Fitting a helical minibinder to a DUF1805 protein

An exposed sheet of greasy and aromatic side chains poses a chemical problem: a binder must cover it without stranding the hydroxyl groups within it or the charges along its rim. The target here, a DUF1805 domain-containing protein from Bacillota, presented such a surface to an 87-residue minibinder. All structures and binding effects described here were computed rather than measured.

Target sequence: MVINVQNIELKKGSVLGIEIDYPKTKFLSITVSNIGYVMCGILDVKILDALHLERRIIAAKIPGASNLMDLLSLQITEVTETAAKIGIKVGMTGEEAINGMLDAKIPK

Starting binder: PPEEFEDAVMDMIELFMELKRELAKLKKKGKGKDEEEIRELMMETQDVLLDFLESMSKKMLGGEGDPTEVVKAAIEKFKKIKKKLRR

Structure prediction before any mutation:
Amino acid sequence: MVINVQNIELKKGSVLGIEIDYPKTKFLSITVSNIGYVMCGILDVKILDALHLERRIIAAKIPGASNLMDLLSLQITEVTETAAKIGIKVGMTGEEAINGMLDAKIPK
Amino acid sequence: PPEEFEDAVMDMIELFMELKRELAKLKKKGKGKDEEEIRELMMETQDVLLDFLESMSKKMLGGEGDPTEVVKAAIEKFKKIKKKLRR
Repeated sequence: MVINVQNIELKKGSVLGIEIDYPKTKFLSITVSNIGYVMCGILDVKILDALHLERRIIAAKIPGASNLMDLLSLQITEVTETAAKIGIKVGMTGEEAINGMLDAKIPK
Repeated sequence: PPEEFEDAVMDMIELFMELKRELAKLKKKGKGKDEEEIRELMMETQDVLLDFLESMSKKMLGGEGDPTEVVKAAIEKFKKIKKKLRR
């Protein structure tokens, strides 16, 4: 069992990576504080979509990621409606989406 | 210390996974009077997880506080959802 909580420093800012190896399942997420999330496949992004959440969640899903580096390098397959509104698209890498979130960050 | 944090994280993840399974099972049983309640509990479960991720991000990036407290708070919220589900 591995729990890895890692500050990931990118050129445009720092984000938090969480990796938890649970038997037969991996929980993988990168959180862009106050903005959004890039996550591996355990969560159903469609449940987070605008039909049922007043929070207007910005999230993108990368299934098949095996570690936090995969969340940066592999391609997004699903996005919430709010993520799409700020330009995050299926086919982007996780890093591209995170950079898009960091560019959309609330002014100081 | 690390062992308390790791134990709490494992407890939290196990509880989250159990809630997801139970809610999915209840949704599959179909059209009870509580279909909207089940949907609300599914949303609440997801909200607790996202709030945990945001709180952890603030704690770890800010370098302040005890991250174990963030995990324990999430556990308490998941337990409340489980109580609603079992009643």

The binder's first helix lay across target Ile3, Ile20 and Tyr22, while its second ran from the target's helical rim across the sheet. Each round altered the parent sequence, meaning the best design so far. Substitutions always refer to the binder, and their contact partners to the target.

1. The binder carrying leucine 53 to asparagine was predicted to underperform the parent sequence. In the second helix, Leu53 had rested on target Phe27, Ser29, Tyr37 and Met39. Asparagine hydrogen-bonded to Ser29 but lost Tyr37, perhaps a poor trade in this setting.

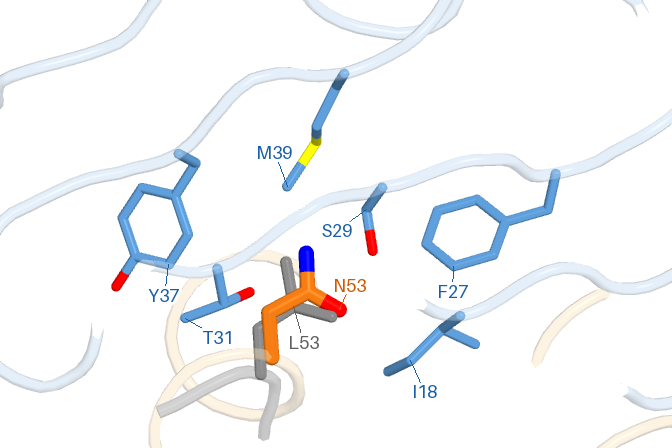
Leucine 53 to asparagine, with the old side chain gray, the new one orange, and target residues including Phe27, Ser29 and Tyr37 blue. These views use one predicted model apiece and draw its polar contacts as dashes; only those that persist from model to model count as bonds in the text.

2. The arginine 39 to tyrosine variant was modelled as about as good a binder as the parent sequence. This second-helix position, previously without a steady partner, now reached target Ile47, apparently to little benefit. The substitution was not kept.

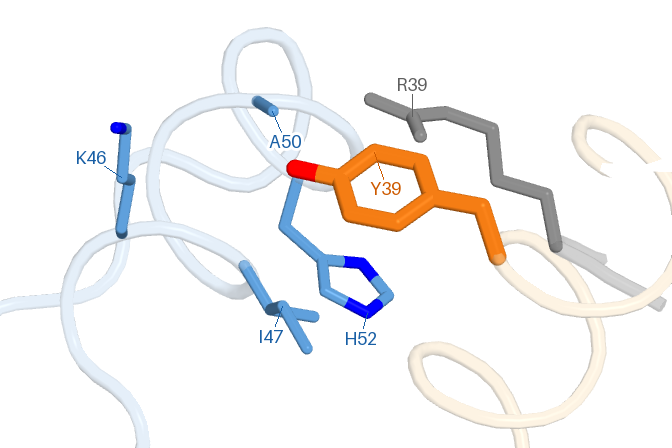
Arginine 39 to tyrosine, near target Ile47, Ala50 and His52.

3. With glutamine 46 to aspartate, aspartate 47 to valine and leucine 53 to glutamate installed, the binder was expected to prove inferior. Position 46 stayed peripheral, and Val47 gave up a salt bridge to target Arg55. Glu53 hydrogen-bonded to target Ser29 and Thr31, but placing a charge against Phe27 and Met39 may have been costly.

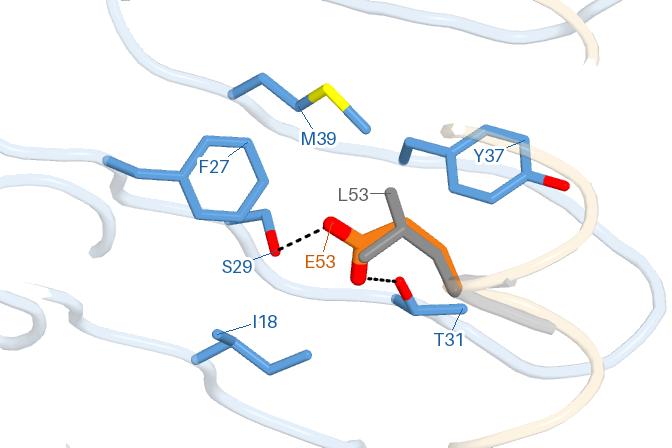
Leucine 53 to glutamate, among target Phe27, Ser29, Thr31 and Met39.

4. With glutamate 54 to proline and leucine 61 to alanine in place, predicted binding fell far below that of the parent sequence. Glu54 had hydrogen-bonded to target Ser33 and Asn34, while Leu61 had covered Asn7, Ser14 and Val15. The variant could not be placed reliably. Proline may have disrupted the second helix, and alanine offered less surface.

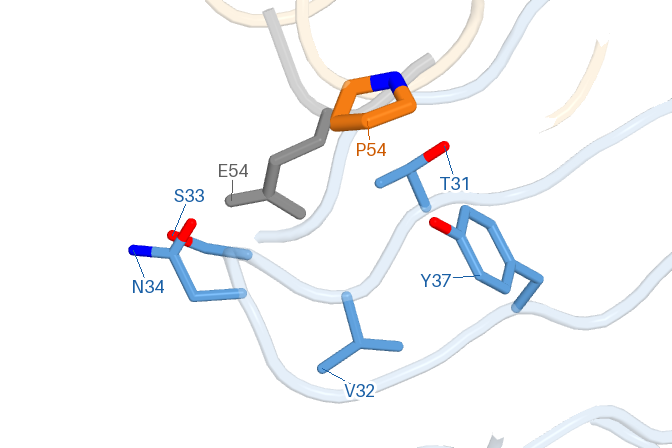
Glutamate 54 to proline, with target Ser33, Asn34 and Tyr37.

5. The binder was changed by isoleucine 13 to methionine, and stronger predicted binding followed. Both side chains reached from the first helix to target Ile20, Tyr22 and Phe27, so those contacts alone did not explain the gain. Flexible, unbranched methionine may have fitted the aromatic patch better. This became the parent sequence.

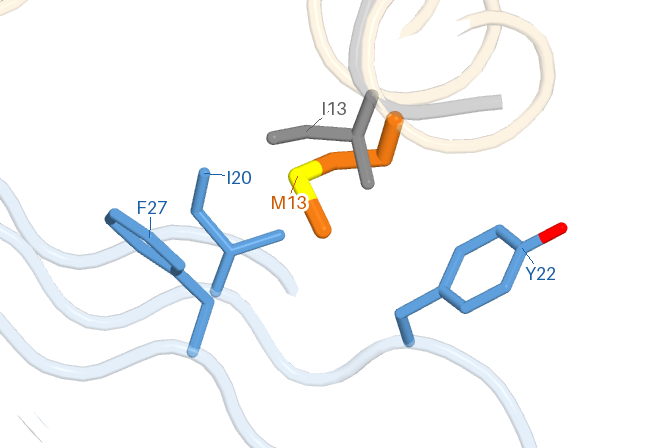
Isoleucine 13 to methionine, against target Ile20, Tyr22 and Phe27.

6. Methionine 13 to threonine, phenylalanine 16 to leucine and glutamine 46 to phenylalanine together seemed to diminish modelled affinity. The smaller first-helix residues lost target Phe27 and Ile42, respectively. Phe46 spread over target Asp44, Ile47 and Leu48, but the three together presumably lost more useful packing than they added.

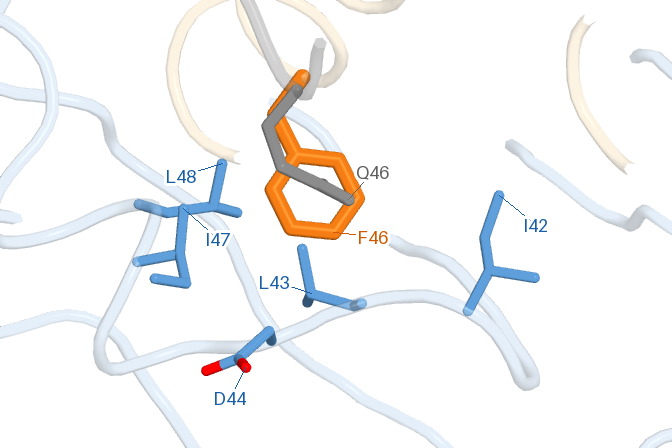
Glutamine 46 to phenylalanine, beside target Asp44, Ile47 and Leu48.

7. Carrying glutamate 14 to leucine, the binder was predicted to trail the parent sequence. Glu14 had leaned on target Tyr22 from the first helix, whereas leucine found no lasting partner, probably leaving a greasy side chain exposed.

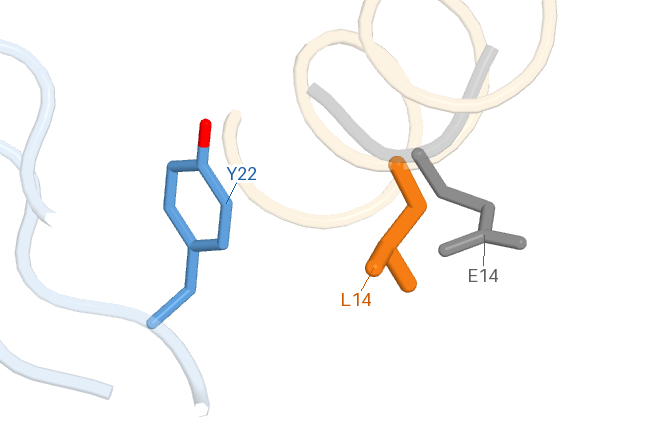
Glutamate 14 to leucine, near target Tyr22.

8. The variant combining valine 9 to isoleucine, methionine 17 to tyrosine and glutamate 36 to asparagine was a worse predicted binder than the parent sequence. In the first helix, Tyr17 added target Thr25 and Ile42, but Ile9 lost Ile3. Position 36 stayed off the interface. The extra bulk may have unsettled the fit.

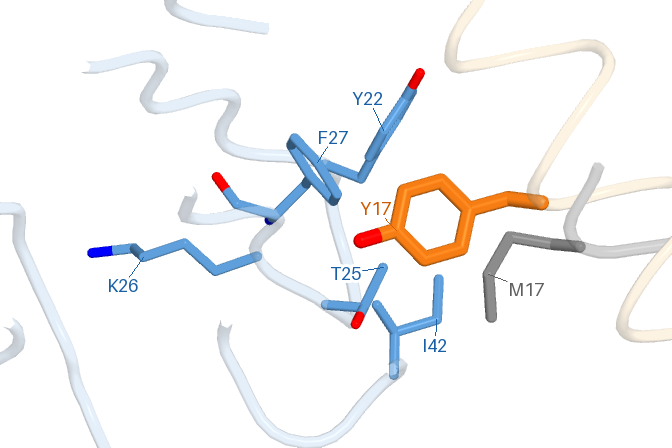
Methionine 17 to tyrosine, with target Tyr22, Thr25 and Ile42.

9. With methionine 13 to isoleucine, lysine 20 to tryptophan and leucine 50 to isoleucine installed, weaker binding was expected. The first undid the earlier gain. Trp20 met target Asp44 but surrendered a hydrogen bond to the Ile42 backbone, and Ile50 kept target Tyr37 and Leu48 while losing Ile57.

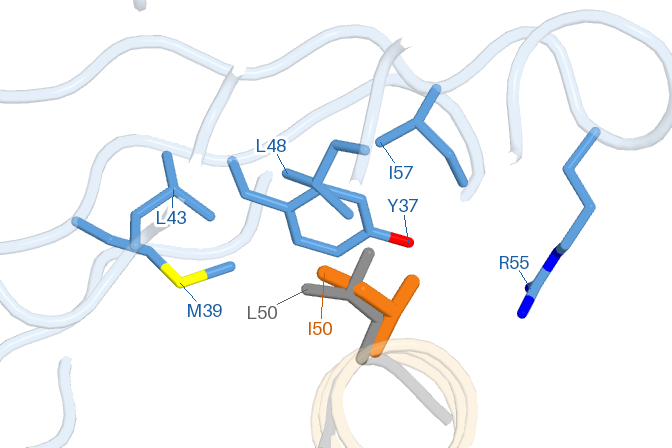
Leucine 50 to isoleucine, among target Tyr37, Leu48 and Ile57.

10. With leucine 49 to isoleucine and glutamate 54 to aspartate in place, the modelled binder underperformed the parent sequence. Ile49 kept target Phe27 and added Leu43. Asp54 hydrogen-bonded to target Tyr37 instead of Ser33 and Asn34, possibly loosening the second helix's hold on that loop.

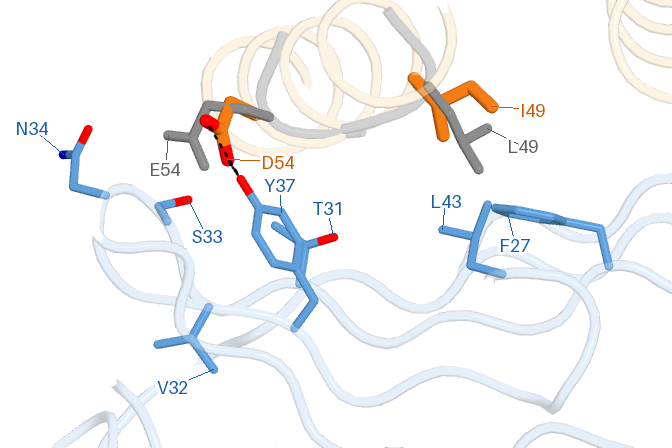
Leucine 49 to isoleucine and glutamate 54 to aspartate, with target Phe27, Ser33, Asn34, Tyr37 and Leu43.

11. The binder received methionine 42 to arginine and leucine 53 to asparagine, and predicted binding improved. In the second helix, Arg42 retained target Ile47 and added a salt bridge to Asp44. Asn53 hydrogen-bonded to target Ser29, this time keeping Tyr37 and losing Met39. Since asparagine alone had fared worse in round 1, the salt bridge was a plausible contributor, but arginine was never tried alone and the parent sequence had changed. Both were carried forward.

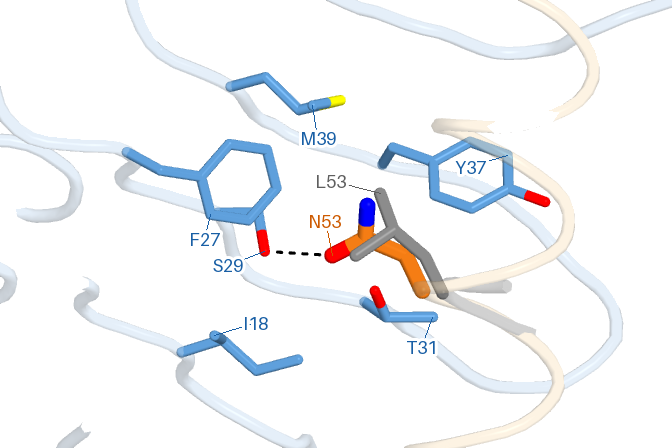
Leucine 53 to asparagine, among target Phe27, Ser29, Tyr37 and Met39.

12. Methionine 43 to glycine seemed to leave computed affinity about intact. Side-chain packing against target Leu51 and His52 gave way to a hydrogen bond from the binder's backbone to His52, which may have compensated. The parent sequence stood.

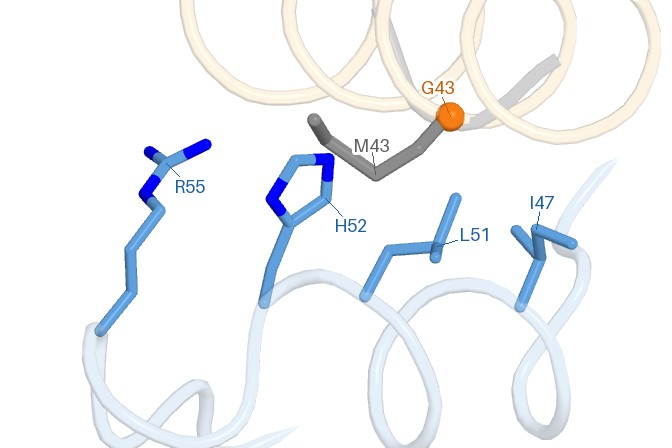
Methionine 43 to glycine, near target Leu51 and His52.

13. The binder carrying phenylalanine 16 to leucine, arginine 39 to lysine and glutamine 46 to methionine roughly matched the parent sequence in predicted binding. Leu16 and Lys39 preserved contact with target Ile42 and Ile47, respectively. Met46 exchanged hydrogen bonds to the target backbone at Ile42 and Asp44 for added packing against Ile47. None was kept.

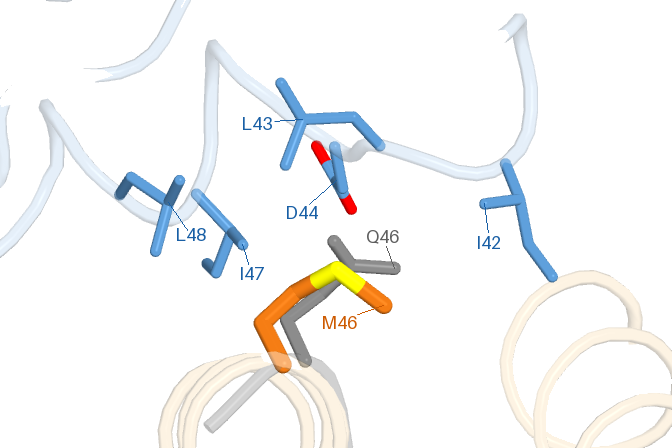
Glutamine 46 to methionine, beside target Ile42, Asp44 and Ile47.

14. The glutamate 14 to aspartate variant was computed to bind about as well as the parent sequence, which stayed in place. The shorter acid still touched target Tyr22 and added a hydrogen bond to it, perhaps worth little in competition with water.

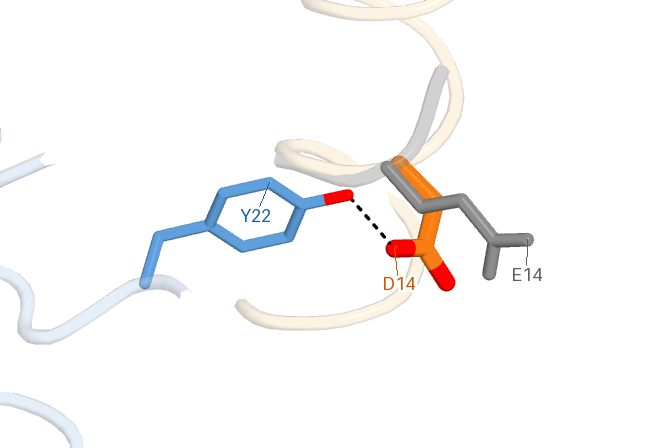
Glutamate 14 to aspartate, near target Tyr22.

15. With glutamate 14 to lysine installed, the binder was expected to prove roughly equivalent. Lysine only grazed target Tyr22 and was not retained. Tolerance of either charge suggested that leucine's earlier problem was its greasiness more than the lost contact.

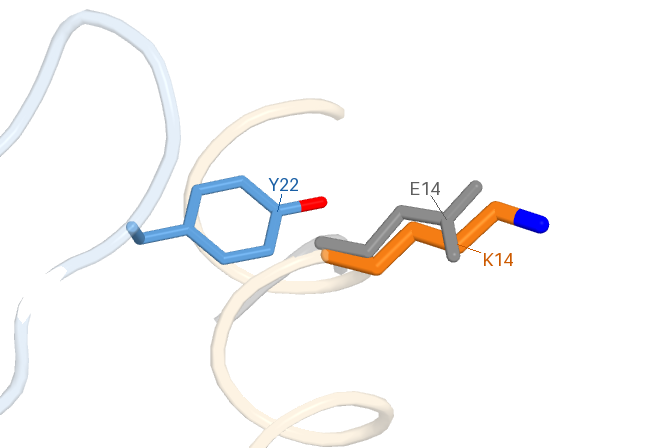
Glutamate 14 to lysine, near target Tyr22.

16. With lysine 20 to arginine, glutamine 46 to methionine and aspartate 47 to isoleucine in place, the binder was predicted to outperform the parent sequence. Arg20, like lysine, only brushed target Ile42. Met46 lay against target Leu43, Asp44 and Leu48 without glutamine's hydrogen bonds, and binder Ile47 lost the salt bridge to Arg55. These contacts did not explain the gain, though binder Leu50 and Glu54 newly pressed against target Met39 and Tyr37, hinting at a better-seated helix. All three were kept.

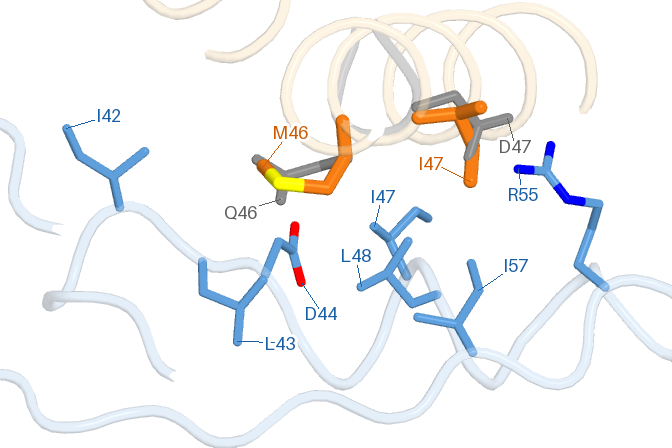
Glutamine 46 to methionine and aspartate 47 to isoleucine, with target Leu43, Asp44, Leu48 and Arg55.

17. The binder was changed by glutamate 14 to lysine, arginine 39 to methionine and glutamate 54 to aspartate, with essentially no net effect on predicted binding. Lys14 kept target Tyr22, and binder Met39 kept target Ile47 and Leu51. Asp54 lost packing against target Ser33 and Tyr37 but, unlike in round 10, held the Asn34 backbone, which may have limited the cost. The parent sequence stood.

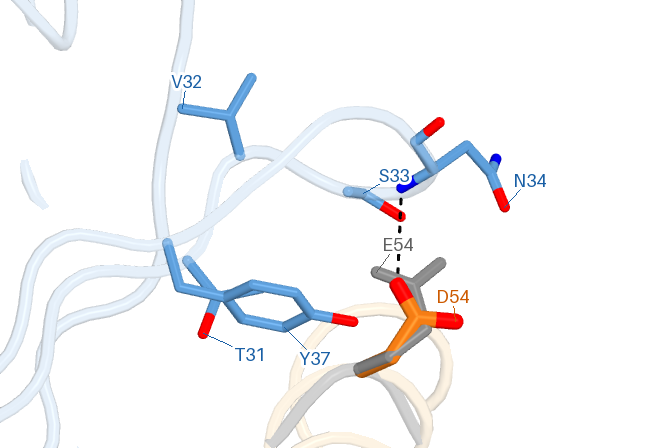
Glutamate 54 to aspartate, near target Ser33, Asn34 and Tyr37.

The best design came from round 16 and was predicted to bind far better than the start. Its new residues were Met13, Arg20, Arg42, Met46, Ile47 and Asn53.

Final binder: PPEEFEDAVMDMMELFMELRRELAKLKKKGKGKDEEEIRELRMETMIVLLDFNESMSKKMLGGEGDPTEVVKAAIEKFKKIKKKLRR

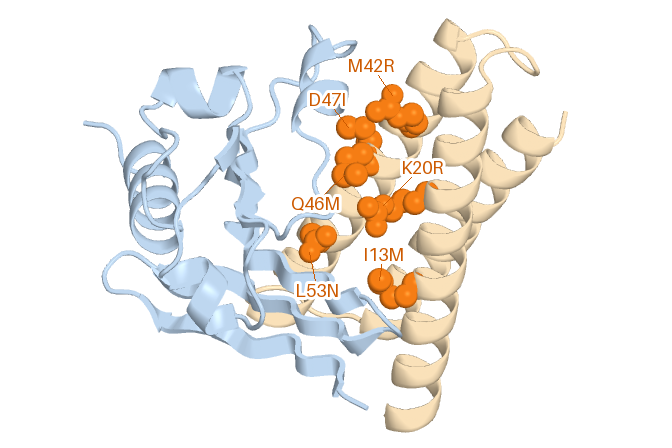
The final complex, with the target pale blue, the binder pale orange and side chains differing from the start as orange spheres.

For this target, the predictions favored a broad nonpolar face with well-placed polar partners. On the binder's first helix, Val9, Met10 and Met13 covered the strands around target Ile20 and Tyr22, with Met13 the only individually isolated gain. On the second, binder Met46, Leu49 and Leu50 covered the region around target Phe27, Tyr37 and Leu48, while binder Met56, Met60 and Leu61 extended across the sheet. The favored polar pairings joined binder Arg42 to target Asp44, Asp51 to Arg55, and Glu54 to the Asn34 backbone. Binder Asn53 was favored only alongside Arg42, and position 47 did not need its acid.

The predictions argued against leucine at binder position 14, where either charge was tolerated. With less certainty, because the substitutions came in groups, they also disfavored threonine at 13, bulky aromatics at 17 and 20, isoleucine at 50, an acid at 53 and, most sharply, proline at 54 combined with alanine at 61.